Nanobody variants against a Bacteroidales PIN domain-containing protein

The nanobody covered a mostly helical face of its target, a PIN domain-containing protein from Bacteroidales, where nonpolar and aromatic side chains lay among several acidic ones. All structures and binding effects described here, however plausible, were computed and not measured.

Target sequence: MKHYFVDTNVVIDMLADREGYADAACELFDAAGRGEVHLSICALSYSTIYYILRKYAGKENAISSLRDLTDYVSILPVDAEVIRKALYSEFSDYEDAIQHYAALQDASVEGIITRNIKDYEAVI

Starting nanobody (VHH) sequence: QGQLVESGGGLVQPGGSLRLSCADAGDTSYVFYMAWYRQAPGKERELVARITQLGSTEYADFVKGRFTISRDNAKSTLYLQMNSLKPEDTAMYYCARSNRLLAGEESISYWGQGTRVTVSA

Here is the predicted structure of the unmutated complex.
Amino acid sequence: MKHYFVDTNVVIDMLADREGYADAACELFDAAGRGEVHLSICALSYSTIYYILRKYAGKENAISSLRDLTDYVSILPVDAEVIRKALYSEFSDYEDAIQHYAALQDASVEGIITRNIKDYEAVI
Amino acid sequence: QGQLVESGGGLVQPGGSLRLSCADAGDTSYVFYMAWYRQAPGKERELVARITQLGSTEYADFVKGRFTISRDNAKSTLYLQMNSLKPEDTAMYYCARSNRLLAGEESISYWGQGTRVTVSA
């Protein structure tokens, strides 16, 4: 079974139904729910997703949606080493750097799924 | 909506039970959750319960353990077991389906036509 790390924006595309990306993101998460692919996200992604969703759909719906998400993804930790590596990296976006180093903690991750891949392609 | 068909509504005495069913005849690969909503005359539609494709559930506070939502994925059928019914449960009950993992009424993709539940002494 393939194992992919999922960029925070892909999760938001699925949840917020953003045109051009929502169908592909929904297909990916549906496949994960059927056990056809293993997906992981960065622990910090939950904070980012909550922040965006509470403005979009309110606090209660944001929490409910994040609870449901735990059935579709594994959560990779963000510790001090991930933070330090991201701070001293050449990534232009600090959150992208954090996700990159979080994904590298798990050798079984075969790729990073994103729609804006410039920063992620620098390593994978 | 024409692809969700509810059944099982009716007249029941207080304290009685009903089991609602909803057949999902739609052909979609993106069914992330289904839900029951209800609307009493003169009131806004409100969530009763919802269940994800993977079995996680959420209930409105007023349910207080009286109702159980369940889903038979093989038959694409949603159920609501309603026990200890009260007059205030009288409403039109709607089956709903979301093709997204976003909670909330505005994320609902399809609605059924509804089945009436009447609880009267």

Residues were numbered sequentially along each chain, not by an antibody scheme. Each step mutated the best design so far, called the parent.

Step 1 made Leu101→Val in the binder's CDR3, where leucine had rested against target Met14, Asp68, Leu69 and Tyr72. Judged against the parent, the mutation conferred greatly diminished predicted binding and was dropped. The variant could not be placed reliably on the target. The shorter, β-branched valine probably could not fill this largely nonpolar patch.

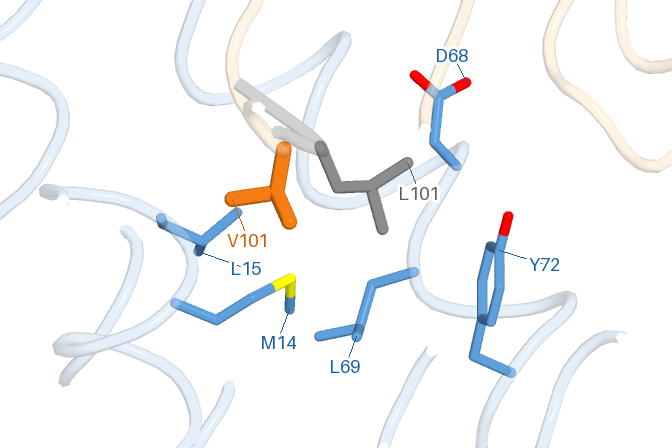
Leu101→Val laid onto the parent's pose, with the old side chain in gray, the new one in orange, and target Met14, Leu15, Asp68, Leu69 and Tyr72 in blue. These views use one predicted model apiece and draw its polar contacts as dashes; some don't hold up in repeat predictions, and the text doesn't count them.

Step 2 made Arg50→His in CDR2, replacing a salt-bridge partner of target Asp68. The variant's modelled grip was looser than before, so arginine stayed. No dependable binding geometry emerged, but histidine, being shorter and mostly uncharged, was unlikely to sustain the bridge.

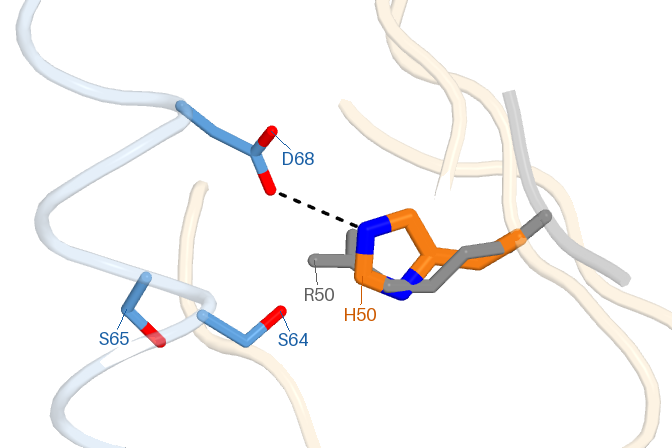
Arg50→His beside target Ser64, Ser65 and Asp68.

Step 3 made Gly55→Asp at a CDR2 position with no lasting target contact. Interaction was predicted to be favoured, and the variant became the parent. Asp55 also made no lasting contact, but binder Gln53 gained a hydrogen bond to target Tyr72, and binder Leu101 reached target Leu15. The benefit may have come indirectly, through the loop's shape.

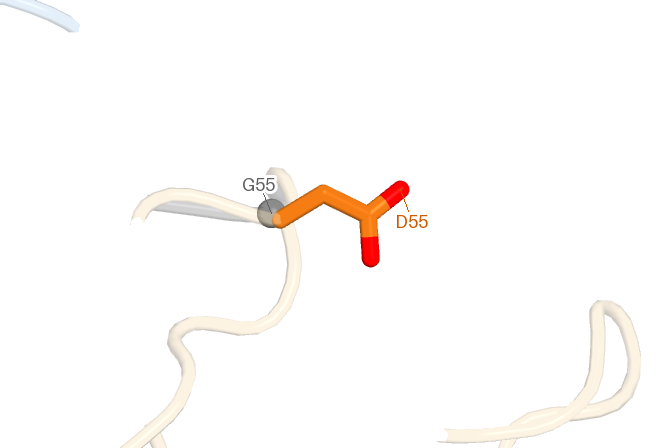
Gly55→Asp, with no target residue near enough to be drawn.

Step 4 made Gln53→Arg in CDR2, replacing the glutamine hydrogen-bonded to target Tyr72. Computed binding roughly held, and the parent was kept. Arg53 formed a salt bridge with target Asp30, and binder Arg50 added a hydrogen bond to the backbone of target Ser64. Losing the Tyr72 bond and approaching the positive charge of target Arg34 may have cancelled these gains.

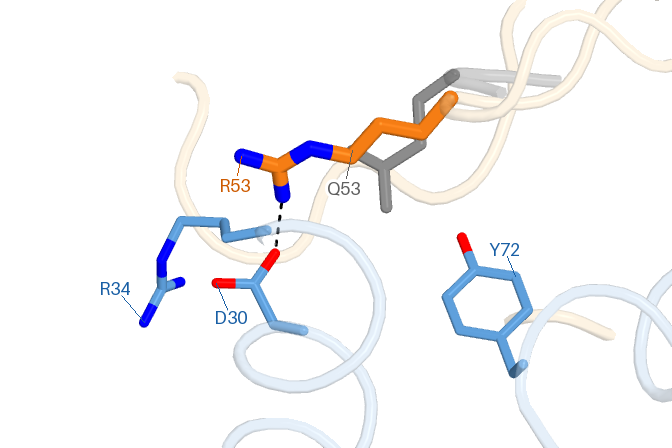
Gln53→Arg with target Asp30, Arg34 and Tyr72.

Step 5 combined Gln53→Leu with Leu101→Trp. The glutamine had bonded to target Tyr72, and the leucine had nestled among target Met14, Leu15, Asp68, Leu69 and Tyr72. Relative to the parent, the pair conferred much weaker predicted binding and was discarded. The complex could not be modelled with confidence. Tryptophan may have been too bulky, though the loss of glutamine's polar group could also have contributed.

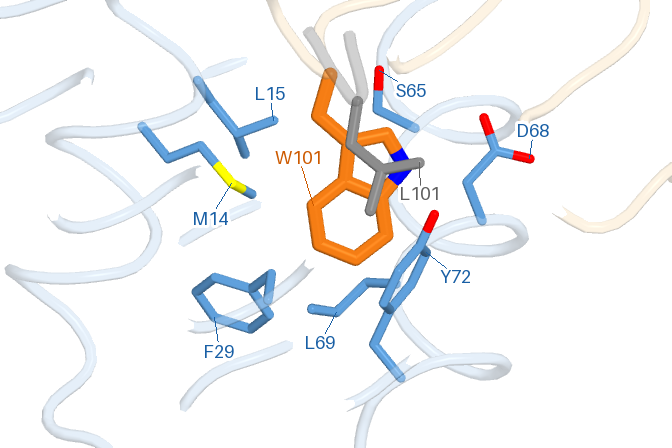
Leu101→Trp among target Met14, Leu15, Phe29, Leu69 and Tyr72.

Step 6 made Ser56→Arg in CDR2, where serine had hydrogen-bonded to target Asp71. The predicted grip was tighter than before, and the mutation was carried forward. Arg56 lay along target Arg67 and Asp68, hydrogen-bonded to Thr70 and the Arg67 backbone, and formed a salt bridge with Asp71. A long, positive side chain appeared to suit this acidic stretch of helix.

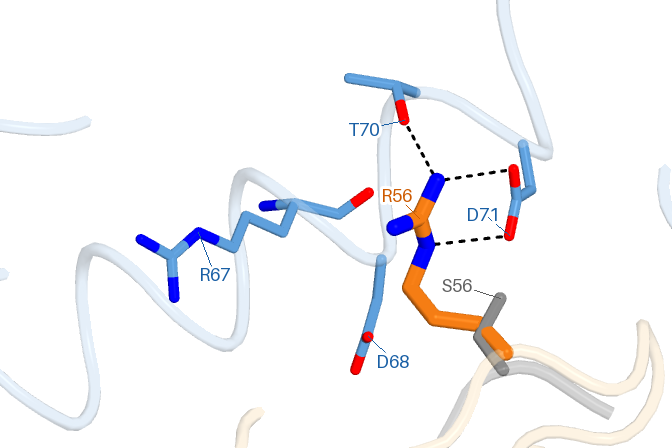
Ser56→Arg with target Arg67, Asp68, Thr70 and Asp71.

Step 7 made Arg56→Asn, exchanging the arginine that spanned target Arg67, Asp68, Thr70 and Asp71. Interaction was computed to be disfavoured, and Arg56 remained. Asparagine only grazed target Asp68 and Asp71, presumably lacking the reach and charge to engage them.

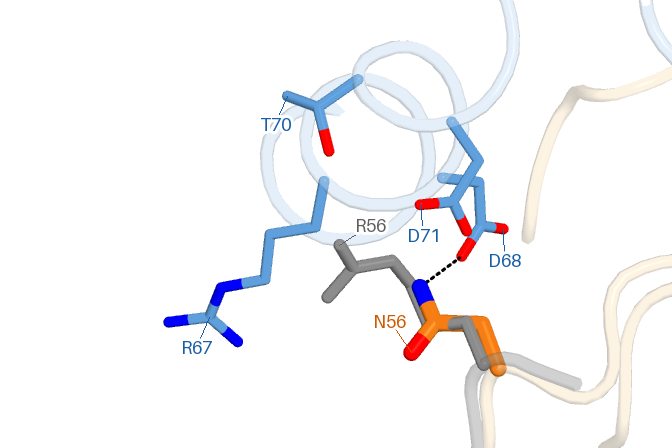
Arg56→Asn with target Arg67, Asp68, Thr70 and Asp71.

Step 8 paired Arg50→Leu, at the salt bridge to target Asp68, with Gly104→Ser, at a CDR3 position that just brushed target Asn61. Predicted binding worsened sharply, and the parent stood. The variant had no trustworthy docked structure. Removing the charge at position 50 was a plausible cause, in line with step 2, but the two mutations were not tested separately.

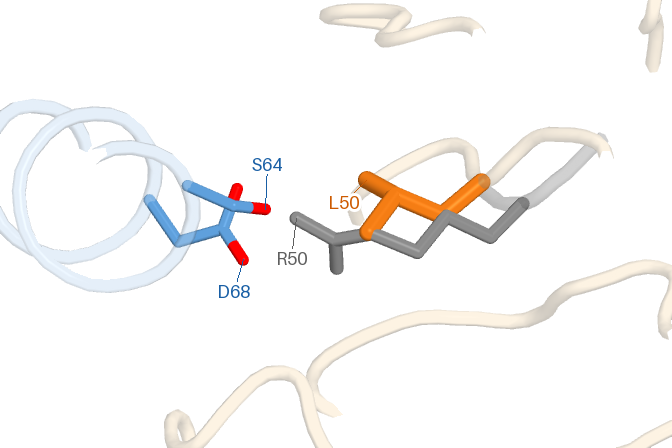
Arg50→Leu near target Ser64 and Asp68.

Step 9 made Gly104→Asn at the same glycine, on the edge of target Asn61. Compared with the parent, it conferred diminished binding in the model and was not kept. Asn104 settled against target Ala57 and Asn61, and binder Arg56 gained a salt bridge with target Asp68. These added contacts did not explain the decline.

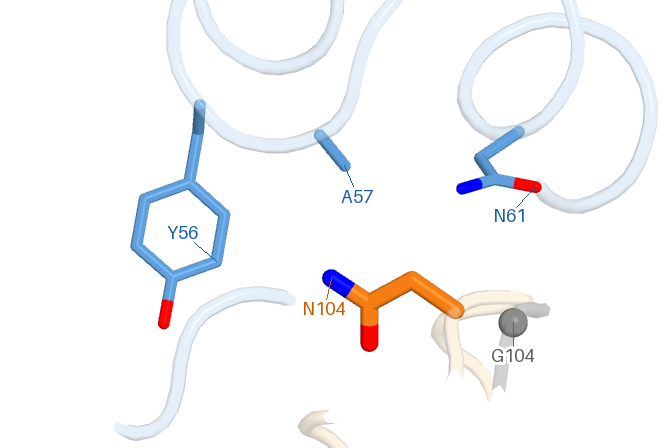
Gly104→Asn with target Tyr56, Ala57 and Asn61.

Step 10 made Tyr30→Arg in CDR1, where the ring had lain against target Cys26, Glu27 and Asp30. The variant's computed grip was tighter, and it became the parent. Arg30 kept contact with target Cys26 and formed a salt bridge with target Asp23, suggesting that this acidic patch preferred a positive charge. Meanwhile, binder Arg56 traded its hydrogen bonds to target Arg67 and Thr70 for one to the Ser64 backbone and a salt bridge with Asp68.

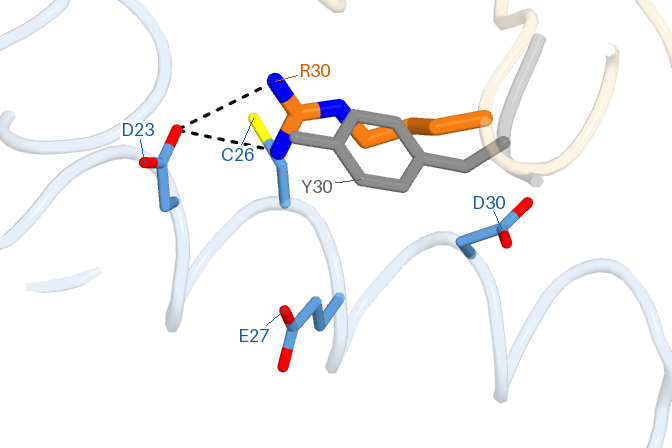
Tyr30→Arg with target Asp23, Cys26, Glu27 and Asp30.

Step 11 combined Thr57→Ile in CDR2 with Gly104→Ser. The threonine had no persistent target contact, and the glycine had only skimmed target Asn61. Interaction was predicted to be favoured, and both mutations were carried forward. Neither new residue touched the target more than its predecessor had. Binder Thr52 gained contact with target Asp68, while hydrogen bonds from binder Gln53 to target Asp30 and from binder Arg56 to target Ser64 disappeared. The contacts offered no clear explanation, and neither mutation could be credited alone.

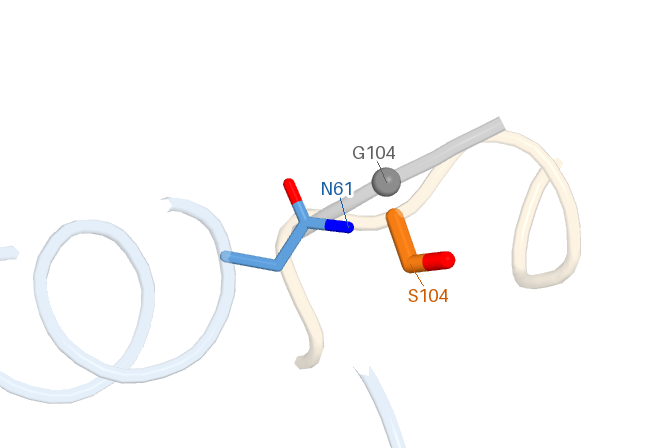
Gly104→Ser beside target Asn61.

Step 12 made Ala103→Tyr in CDR3. The alanine had sat against target Ser64 and Ser65, with its backbone hydrogen-bonded to Ser65. Modelled binding worsened greatly, so alanine stayed. No reliable placement was found for the variant, probably because an aromatic ring could not fit so close to the target helix.

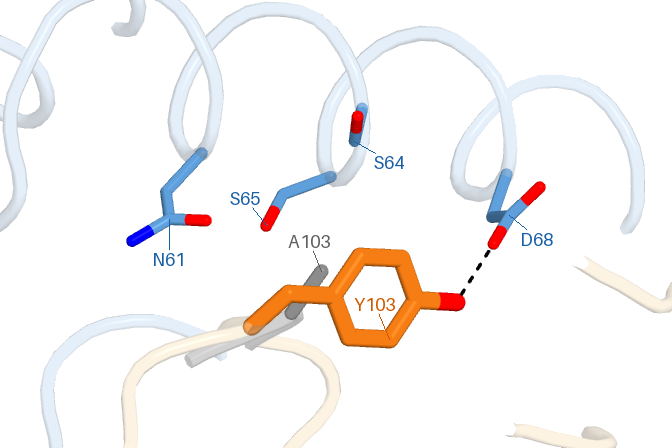
Ala103→Tyr with target Asn61, Ser64, Ser65 and Asp68.

Step 13 made Arg56→His. In this parent, the arginine lay against target Arg67 and Asp68 and formed a salt bridge with the latter. The mutation conferred weaker predicted binding than the parent's and was set aside. Histidine made only glancing contact with target Asp68 and Asp71, again suggesting a need for length and charge.

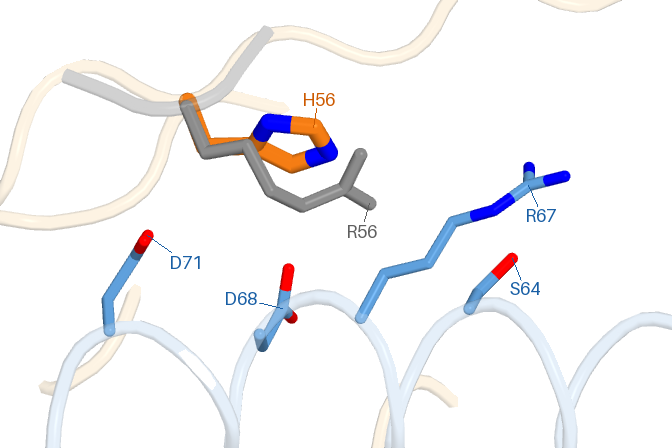
Arg56→His with target Ser64, Arg67, Asp68 and Asp71.

Step 14 made Arg56→Thr, at the same contact with target Arg67 and Asp68. The expected grip was looser than before, and the parent was retained. Threonine hydrogen-bonded to target Asp71, as the original serine had, but this apparently could not replace arginine's packing and salt bridge.

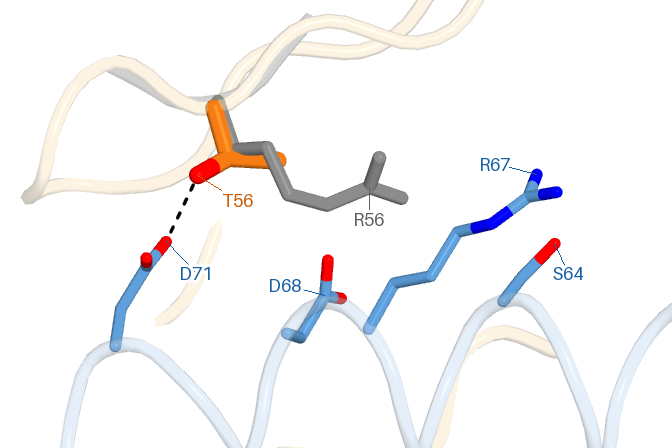
Arg56→Thr with target Ser64, Arg67, Asp68 and Asp71.

Step 15 made Leu54→Lys in CDR2, where leucine had touched target Gly33, Asp71 and Tyr72. Predicted interaction was essentially unaffected, and leucine was kept. Lysine still lay against target Asp71 and Tyr72 and hydrogen-bonded to the Gly33 backbone, so its aliphatic stem probably stood in for leucine. Binder Arg56 gained a bond to the target Ser64 backbone but neared the like charge of target Arg67, and binder Thr52 lost contact with target Asp68.

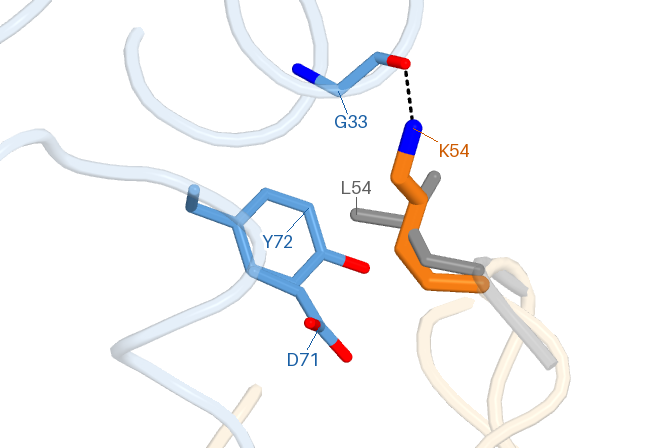
Leu54→Lys with target Gly33, Asp71 and Tyr72.

Step 16 made Ala103→Pro, replacing the alanine that sat against target Ser64 and Ser65. Computed binding worsened, and the mutation was dropped. Proline touched target Asn61, Ser64 and Ser65 but lost the backbone hydrogen bond to Ser65, plausibly because it has no amide hydrogen. Binder Leu101 gained its own backbone bond to that serine but left target Leu69, and binder Thr52 came away from target Asp68.

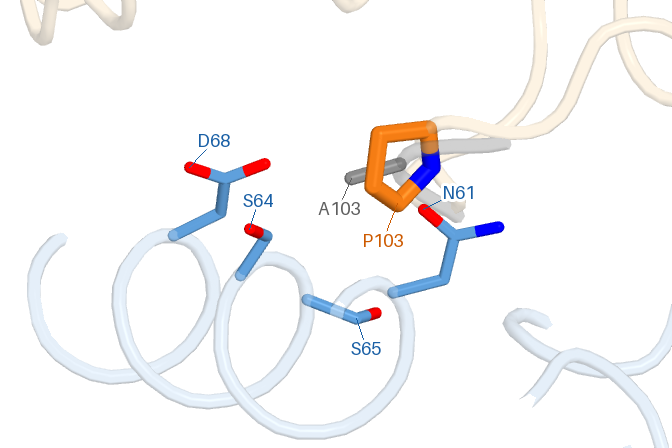
Ala103→Pro with target Asn61, Ser64, Ser65 and Asp68.

Step 17 made Ala103→Leu at the same contact with target Ser64 and Ser65. Judged against the parent, it conferred greatly diminished predicted binding and was rejected. The Leu103 backbone hydrogen-bonded to target Asn61 and Ser65, but alanine's close packing was gone. Binder Leu102 shifted from target Tyr56 to Leu15, and binder Arg100 lost its bond to the target Leu15 backbone. The larger side chain had probably displaced CDR3.

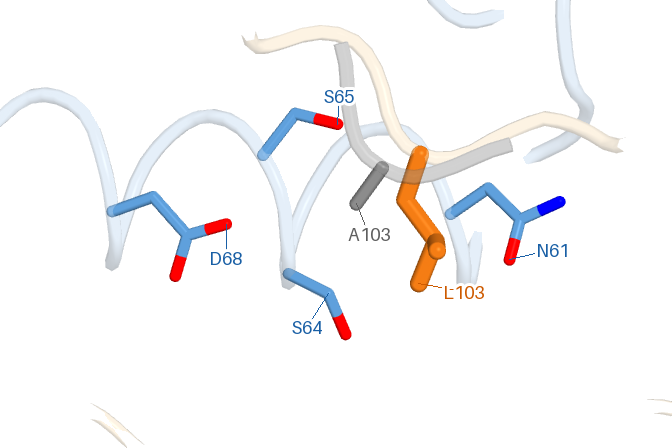
Ala103→Leu with target Asn61, Ser64, Ser65 and Asp68.

The best design overall came from step 11 and carried Tyr30→Arg, Gly55→Asp, Ser56→Arg, Thr57→Ile and Gly104→Ser. Its predicted binding was far better than the starting nanobody's, and its interface was modelled with confidence.

Final sequence: QGQLVESGGGLVQPGGSLRLSCADAGDTSRVFYMAWYRQAPGKERELVARITQLDRIEYADFVKGRFTISRDNAKSTLYLQMNSLKPEDTAMYYCARSNRLLASEESISYWGQGTRVTVSA

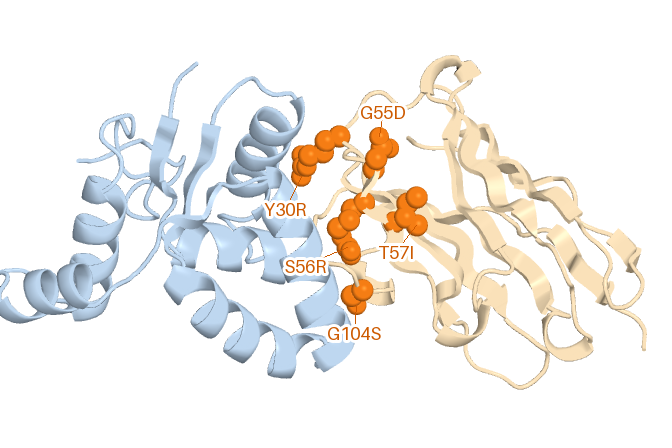
The whole final complex, with the target in pale blue, the binder in pale orange and the side chains that differ from the start as orange spheres.

Taken together, the predictions favoured a closely fitted nonpolar centre with arginines reaching the surrounding aspartates. Binder Leu101 covered target Met14, Leu15, Leu69 and Tyr72, with further packing from binder Phe32, Leu54 and Leu102, although position 54 also accepted lysine. Binder Arg30 paired with target Asp23, and binder Arg50 and Arg56 with target Asp68. Binder Arg100, which was never varied, paired with target Asp17. Position 103 did best with alanine, which was small and left its backbone free to bond to target Ser65. Binder Asp55 and the Ile57/Ser104 pair were also favoured, despite little direct contact.

The predictions argued against shortening Leu101, putting a bulky residue or proline at 103, placing asparagine at 104, or replacing Arg50 or Arg56 with shorter, largely neutral side chains. An extra positive charge at binder position 53, close to target Arg34, brought no predicted gain.